The target was a stalk domain-containing protein from Paenibacillus, possibly just one domain of it. Its site spanned strands, loops and a little helix, mixing aliphatic side chains with charged ones. The binder was a 117-residue nanobody.

Target sequence: MYNDKSLIYTHQPAFLGVNDLLYCPVKDLATALGAGISLKERQVVLSLKNKQTTVDLDSKDVLIQDGVVYVPVKAIVLKLGF

Starting nanobody: EVQLVESGGGLVQPGGSLRLSCAASGGTSSFNYMGWFRQAPGKEREFVAAILVTLGLTAYADSVKGRFTISADNSKNTAYLQMNSLKPEDTAVYYCAKDRDLYARDWGQGTLVTVSS

Here is the predicted structure of the unmutated complex.
């Protein structure tokens, strides 16, 4: 999504395609899902109803570009019950 | 390379307050995770608080929740630790840390906080 599918008016794409995985800014994903977002030392925690998942900032599952934390969309959505 | 300068330490009575500052300079990373750690004599360095500035998220050790507040002024590349209701067990050297990315953390030289009658 850092290709020609990104809107030309944005400096941060809504999605990134990396290794056949779709990545999204974690804050935008939390907002879209209606999930709560919090921090526990080095983990970003997404919670929705009685489900939660964590994303470790030290994990290879996290991408950081221009200060934006990108997370894998499919894995997060599945773990939160979608 | 990031240079970190802590300030605001000192001697304070139990129940008192101090505000620590950590000014970062020379940083080139757009990832802005800043934290405070402390080390009391004879103990290992322990986590106190962190802020992930780009997301506005904060984290605290259980021992300081409700008493300490971390904040940041991104325009000054500075993090703050407001410490209220201080206890003798908060006595330690407080270190600022900044992660440039997943594998690199820079540390300040520390500022001493003494909570004693």
């Amino acid at each position: 999504m850092y290709n020609d599918k990104s809107l030309i008016y944005t400096h941060q794409p809504a999605f990134l395609g990396v290794n056949d995985l779709l990545y999204c800014p974690v804050k935008d994903l939390a907002t879209a899902l209606g999930a709560g977002i919090s921090l526990k030392e080095r983990q970003v925690v997404l919670s929705l109803k009685n489900k939660q998942t964590t994303v470790d900032l030290d994990s290879k599952d996290v991408l950081i570009q221009d200060g934006v934390v990108y997370v894998p969309v499919k894995a997060i959505v599945l773990k939160l019950g979608f | 390379e990031v240079q970190l300068v802590e300030s605001g330490g000192g001697l304070v009575q139990p129940g008192g307050s101090l505000r620590l500052s950590c000014a970062a300079s020379g940083g080139t990373s757009s990832f802005n995770y800043m934290g405070w750690f402390r080390q009391a004599p004879g103990k290992e360095r322990e986590f106190v608080a962190a802020i992930l500035v780009t997301l506005g998220l904060t984290a605290y050790a259980d021992s300081v929740k409700g008493r300490f507040t971390i904040s940041a002024d991104n325009s000054k590349n500075t993090a703050y630790l407001q410490m209220n209701s201080l206890k003798p067990e908060d006595t330690a050297v407080y270190y600022c840390a900044k992660d440039r990315d997943l594998y690199a953390r820079d540390w300040g030289q520390g500022t001493l906080v003494t909570v004693s009658s």

All structures and binding outcomes here are predictions from modelled interfaces, not measurements. Residues are numbered sequentially along each chain, without an antibody scheme. Every swap was made in the nanobody, on the best design so far, called the current lead.

The first step paired L52M and L57Y in CDR2. L52 grazed target L39, V44 and L57, while the nanobody's own L57 lay against target I37, S38 and L39. The variant ranked far lower and yielded no reliable pose. A longer chain or a bulky ring may have crowded the area around target L39.

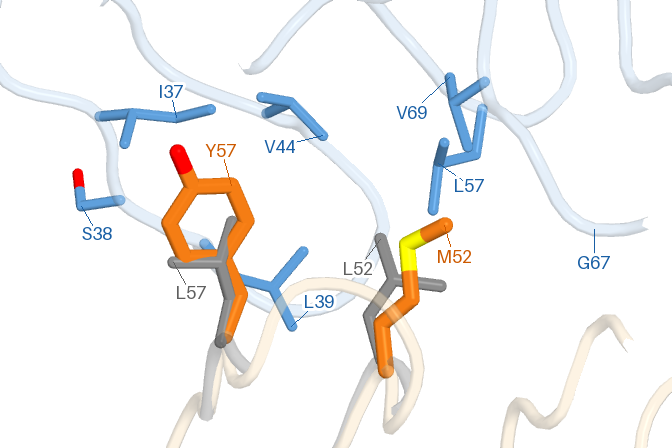
L52M and L57Y overlaid on the earlier pose near target I37, S38 and L39, with old side chains gray, new ones orange and target residues blue. Here and below, any dashes link polar atoms that lie close in one sampled model; some don't hold up in repeat predictions, and the text doesn't count them.

In CDR3, L102I came with R105Y. L102 brushed target L57, D58, S59 and I64, and R105 sat near the like-charged target R42. The pair was predicted to destabilize the complex greatly, and no convincing placement emerged. Removing an apparent repulsion was not enough, and the contacts left the loss unexplained.

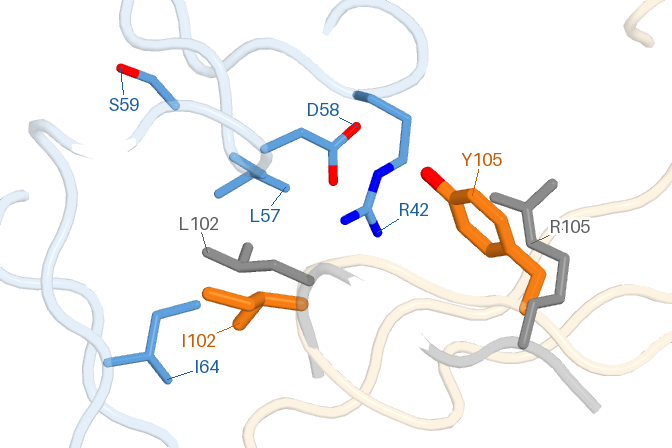
L102I and R105Y near target R42, D58 and I64.

Y33V shortened a CDR1 residue that hydrogen-bonded to the backbone of target E41 and rested on E41, R42 and L57. It ranked far below the current lead, with no dependable pose. Valine has neither tyrosine's reach nor its hydroxyl, so it probably left that space unfilled.

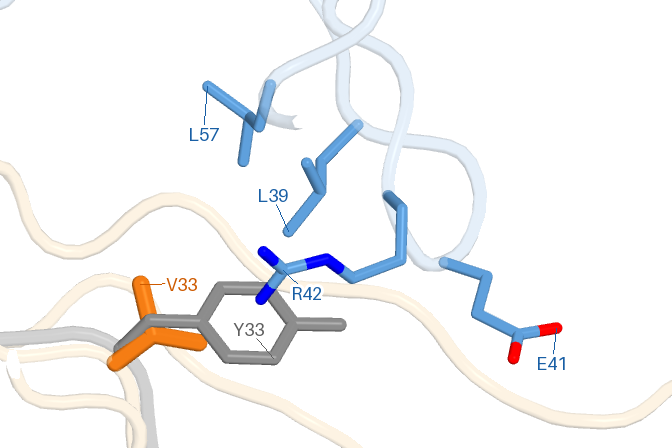
Y33V overlaid on the earlier pose beside target E41, R42 and L57.

A50Q lengthened a CDR2 residue that only just reached target L39. The swap was predicted to destabilize the complex severely, and the binder could not be placed with confidence. Glutamine may have lacked room among the existing side chains.

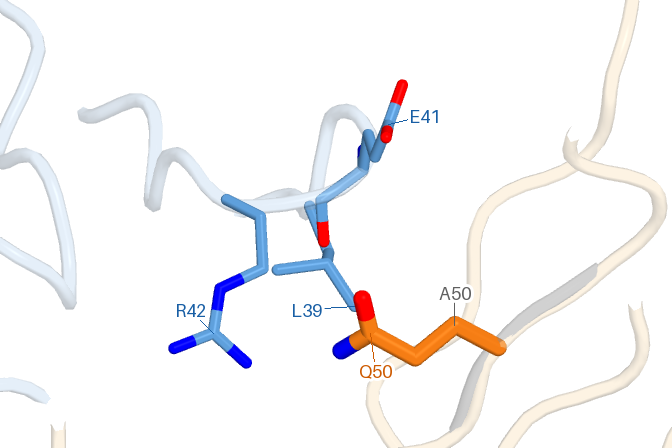
A50Q overlaid on the earlier pose near target L39, E41 and R42.

The next step joined S30V in CDR1 to L55Y in CDR2. S30 hydrogen-bonded to the backbone of target D66 and G67, and L55 leaned on target V26 and K27. The ranking hardly moved, and the starting design remained the current lead. V30 lost the hydrogen bonding, while Y55 kept leucine's partners and added target V69. The effects may have cancelled, or both may have been small.

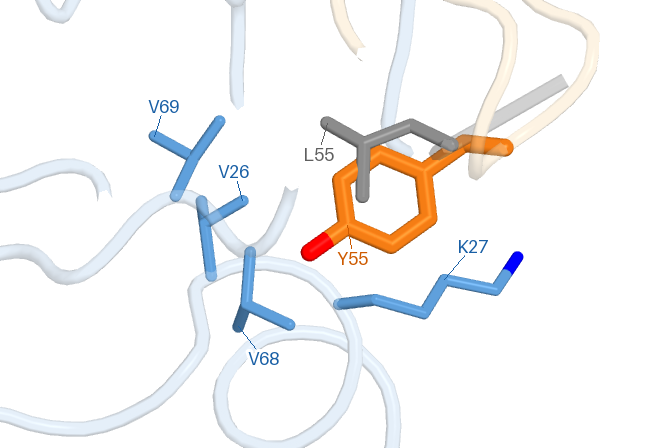
L55Y beside target V26, K27 and V69.

Y33V and A50Q were then combined, replacing both the tyrosine against target E41, R42 and L57 and the alanine near target L39. Together they were predicted to stabilize the complex, and the variant became the current lead. The pose shifted: V33 settled on target I64 and G67, while Q50 lay along target L39 and L57 and hydrogen-bonded to R42. Framework residues F37 and F47 also met target R42, and N32 met G67, although S30 and F31 lost some packing.

Each swap had failed alone, so the gain belonged to the pair. Most likely, removing the ring made room for glutamine, which in turn took over the space beside target R42 and L57.

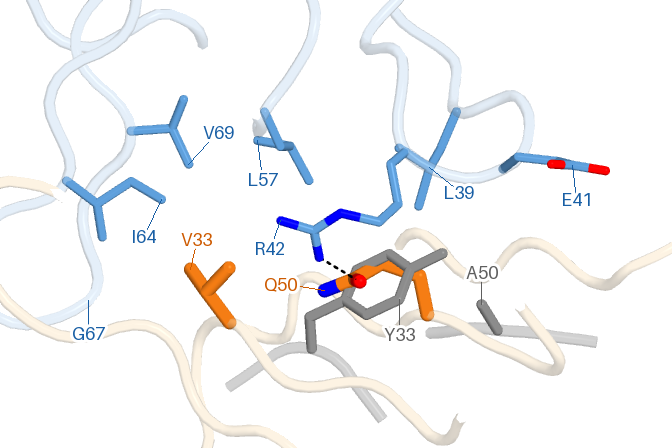
Y33V and A50Q among target L39, R42, L57, I64 and G67.

V33R was tried with D101S. V33 touched target I64 and G67; D101, in CDR3, touched target Q65 and hydrogen-bonded to the backbone of D66, close to that residue's negative charge. This variant ranked much lower and gave no trustworthy pose. A long, charged arginine plausibly suited valine's nonpolar niche poorly, though neither swap was isolated.

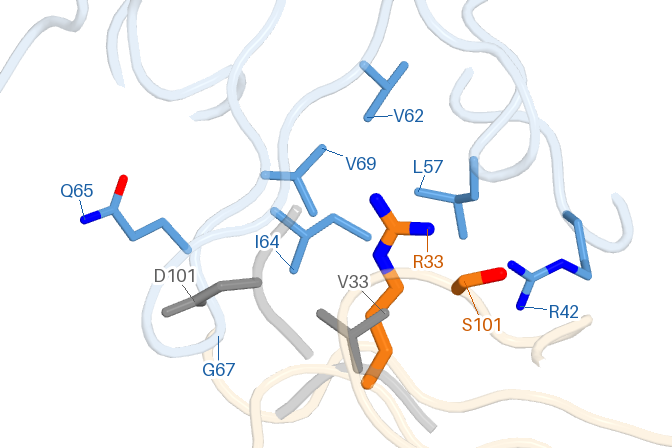
V33R and D101S overlaid on the earlier pose near target I64, Q65 and G67.

L52I rearranged a CDR2 side chain that now rested on target L39. It ranked higher and was carried forward. Isoleucine kept that contact and added target L57. Since size and hydrophobicity were essentially unchanged, branching nearer the backbone probably gave a closer fit to the two leucines.

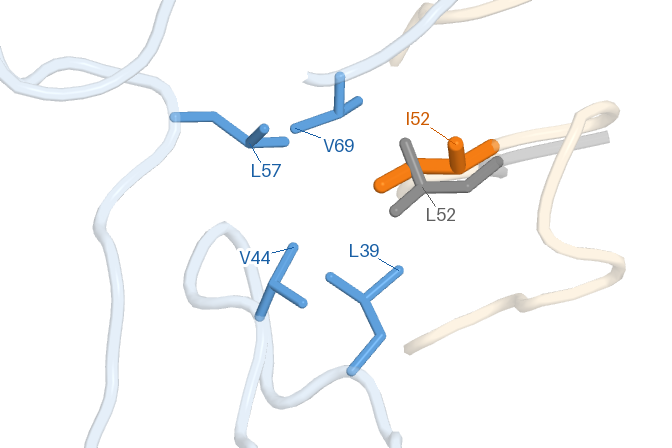
L52I beside target L39, V44 and L57.

R105H altered an arginine that still lay near target R42 but now formed a salt bridge with target D58. The predicted result was a strongly destabilized complex with no reliable pose. Histidine, shorter and mostly neutral, was unlikely to sustain the bridge, which may have mattered more than the nearby repulsion.

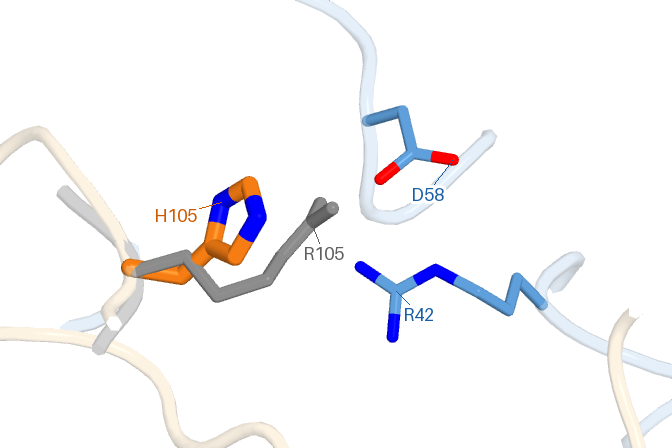
R105H overlaid on the earlier pose near target R42 and D58.

The following step coupled L55I with Y103W. L55 covered target V26, K27 and I37, and Y103 in CDR3 lay against target K60 and L63. The design fell far down the ranking, and its placement was uncertain. Either altered branching at 55 or a larger ring at 103 could have spoiled the fit.

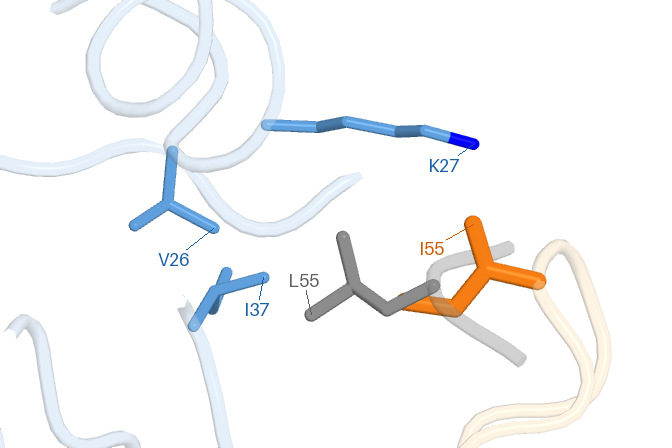
L55I overlaid on the earlier pose near target V26, K27 and I37.

L57P put proline where the nanobody's leucine met target S38 and L39. It was predicted to destabilize the complex sharply, leaving no credible pose. Proline restricts the backbone and lacks an amide hydrogen, so it may have distorted CDR2 as well as removing leucine's packing.

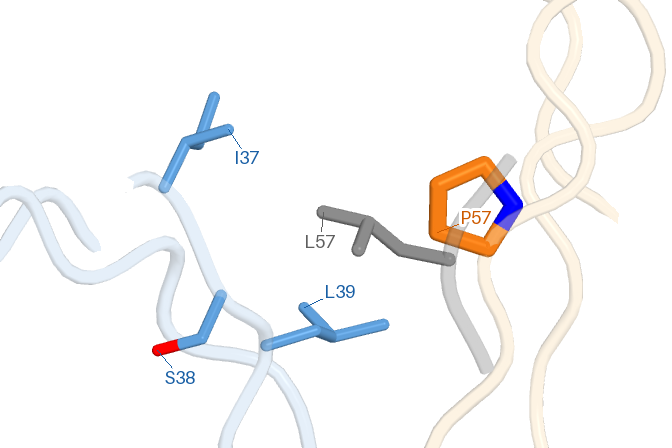
L57P overlaid on the earlier pose near target I37, S38 and L39.

L55M and R100Y came next, changing the leucine on target V26, K27 and I37 and a CDR3 arginine that skimmed target I64. The pair ranked far lower, without a dependable pose. These contacts offered no clear explanation, and the loss could not be assigned to either swap.

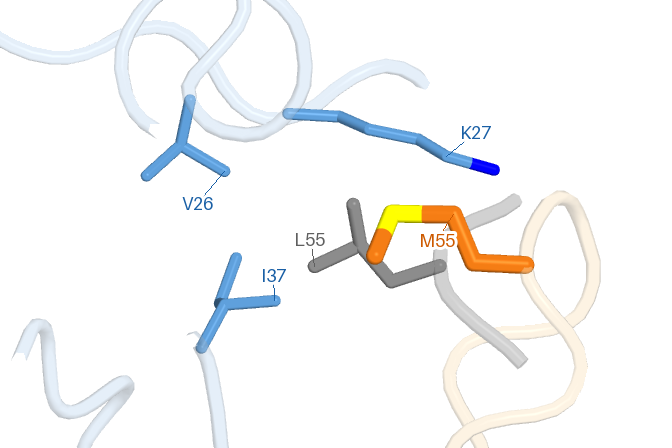
L55M overlaid on the earlier pose beside target V26, K27 and I37.

Another step combined T54S and R100V. T54 in CDR2 hydrogen-bonded to the backbone of target G67, while R100 had only its light touch on target I64. The variant ranked lower. S54 lost the bond and merely grazed target K27, and V100 stayed marginal. Some contacts formed elsewhere, but I52 slipped off target L57 and V33 off G67. Threonine's methyl group may have helped orient its hydroxyl, though the valine could also have contributed to the loss.

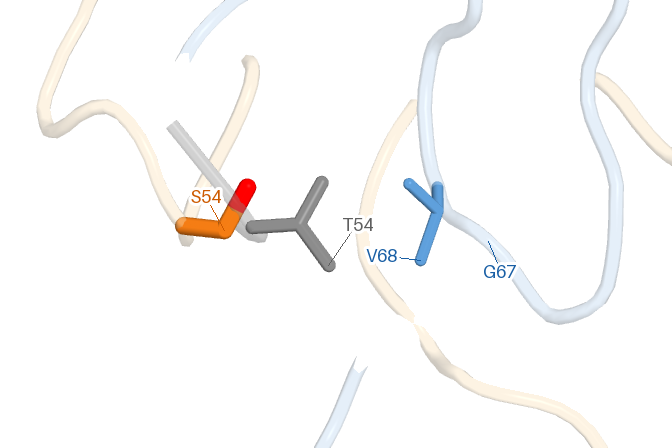
T54S near target G67 and V68.

L102M replaced a leucine in slight contact with target I64. Predicted stability was essentially unchanged, and the current lead stood. M102 made a backbone-to-backbone hydrogen bond with target I64. Such a bond needs no particular side chain, and methionine itself apparently added little.

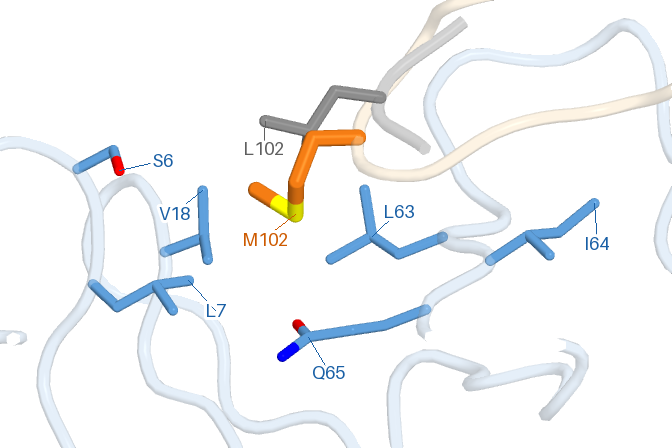
L102M near target L63, I64 and Q65.

D101S was then paired with Y103G. D101 sat against target Q65 and bonded to the backbone of D66 despite their like charges; Y103 rested on target K60 and L63. Predicted to stabilize the complex, this design took over as the current lead. S101 met target L63 and hydrogen-bonded to the backbone of I64. G103 and L102 made backbone-to-backbone bonds with target S59 and V62, respectively, and L102 also reached K60.

Shedding a repulsive charge and a bulky ring probably let CDR3 lie closer along the target's main chain. The credit remained shared, because neither swap was tested alone.

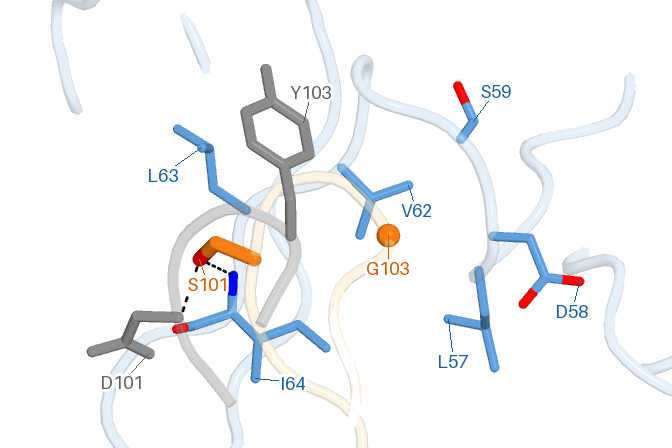
D101S and Y103G near target S59, V62, L63 and I64, with the old binder overlaid on the new pose.

V33T and Q50E followed. V33 now touched target L57 and I64, while Q50 lay on target L39 and L57 and hydrogen-bonded to R42. The result ranked below the current lead. E50 kept its packing and formed a salt bridge with target R42, whereas T33 traded its nonpolar contacts for a bond to the backbone of target G67. Lost hydrophobic contact, or the cost of partly burying a charge, may have outweighed the new polar interactions.

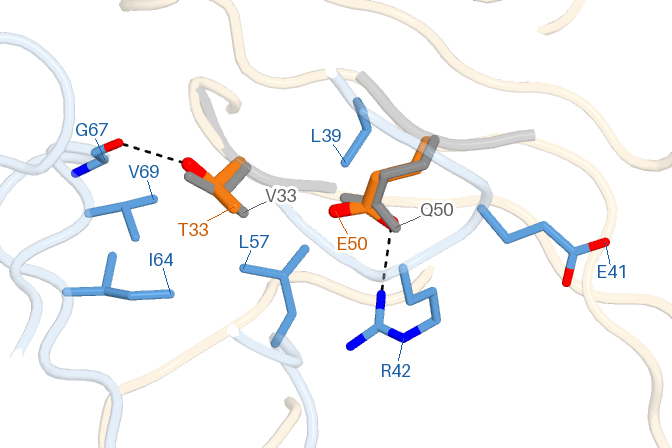
V33T and Q50E among target L39, R42, L57 and G67.

S101F exchanged the serine that touched target L63 and bonded to the backbone of I64. A large destabilization of the complex was predicted. F101 only brushed target I64 and Q65, and L102 lost its contact with target K60. With no hydroxyl and much more bulk, phenylalanine probably loosened the loop's fit.

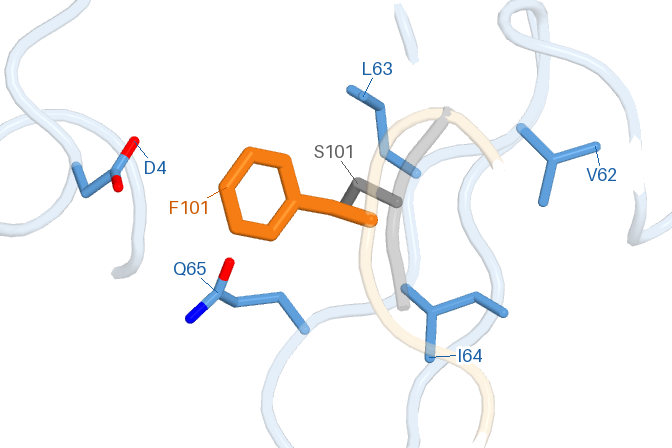
S101F near target L63, I64 and Q65.

R100L changed the arginine that still skimmed target I64. It ranked about level with the current lead and was not kept. Leucine made the same faint contact, suggesting that this position offered little direct grip.

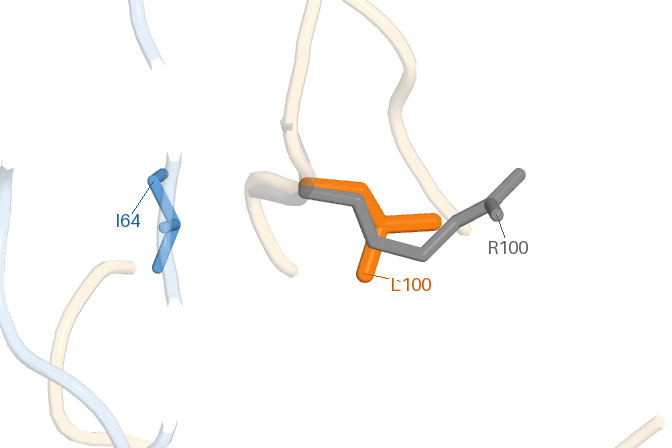
R100L beside target I64.

D99T replaced a CDR3 aspartate that formed a salt bridge with target R42 while lying near the like-charged D58. The swap ranked far lower. T99 hydrogen-bonded to target R42 and touched L57 and I64, but a neutral hydroxyl was probably a poor substitute for the charge pairing.

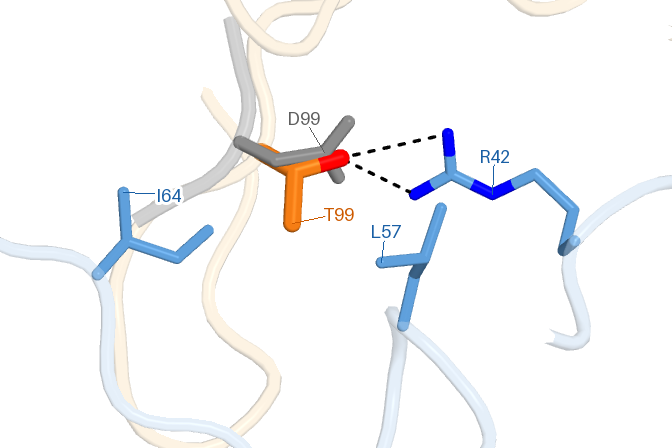
D99T near target R42, L57 and I64.

The best design overall carried Y33V, A50Q, L52I, D101S and Y103G. It ranked far higher than the starting nanobody, and its interface was predicted with confidence.

Final nanobody: EVQLVESGGGLVQPGGSLRLSCAASGGTSSFNVMGWFRQAPGKEREFVAQIIVTLGLTAYADSVKGRFTISADNSKNTAYLQMNSLKPEDTAVYYCAKDRSLGARDWGQGTLVTVSS

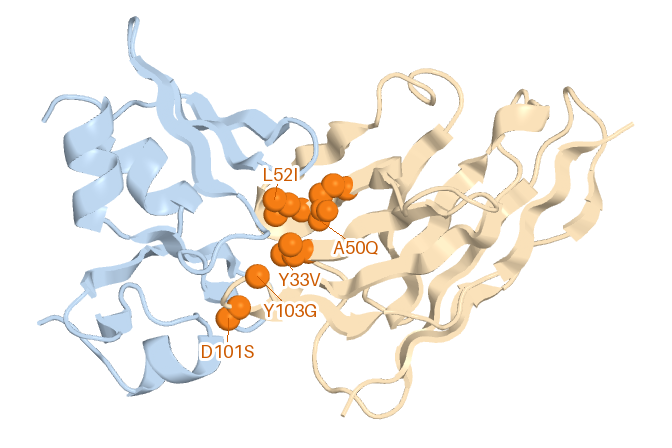
The whole final complex, with the target pale blue, the binder pale orange and side chains that differ from the start as orange spheres.

For this target, the predictions favored closely fitted aliphatic side chains over its L39, L57 and I64: valine at binder position 33, isoleucine at 52 and leucine at 57, with leucine at 55 covering target V26, K27 and I37. Valine at 33 was favored only alongside glutamine at 50. Target R42 was best served by that neutral glutamine, aspartate at 99 and the framework phenylalanines at 37 and 47, while arginine at 105 paired with target D58. The target's backbone offered further grip, through threonine at 54 bonding to G67 and a CDR3 with serine at 101 and glycine at 103 running along S59 to I64.

The predictions argued against giving up the charges at 99 or 105, placing proline at 57 or putting a bulky ring at 101. Designs with a polar or charged residue at 33 also ranked lower, though each carried a second swap. Above all, they favored choosing neighboring residues together, since swaps that ranked poorly apart could complement one another.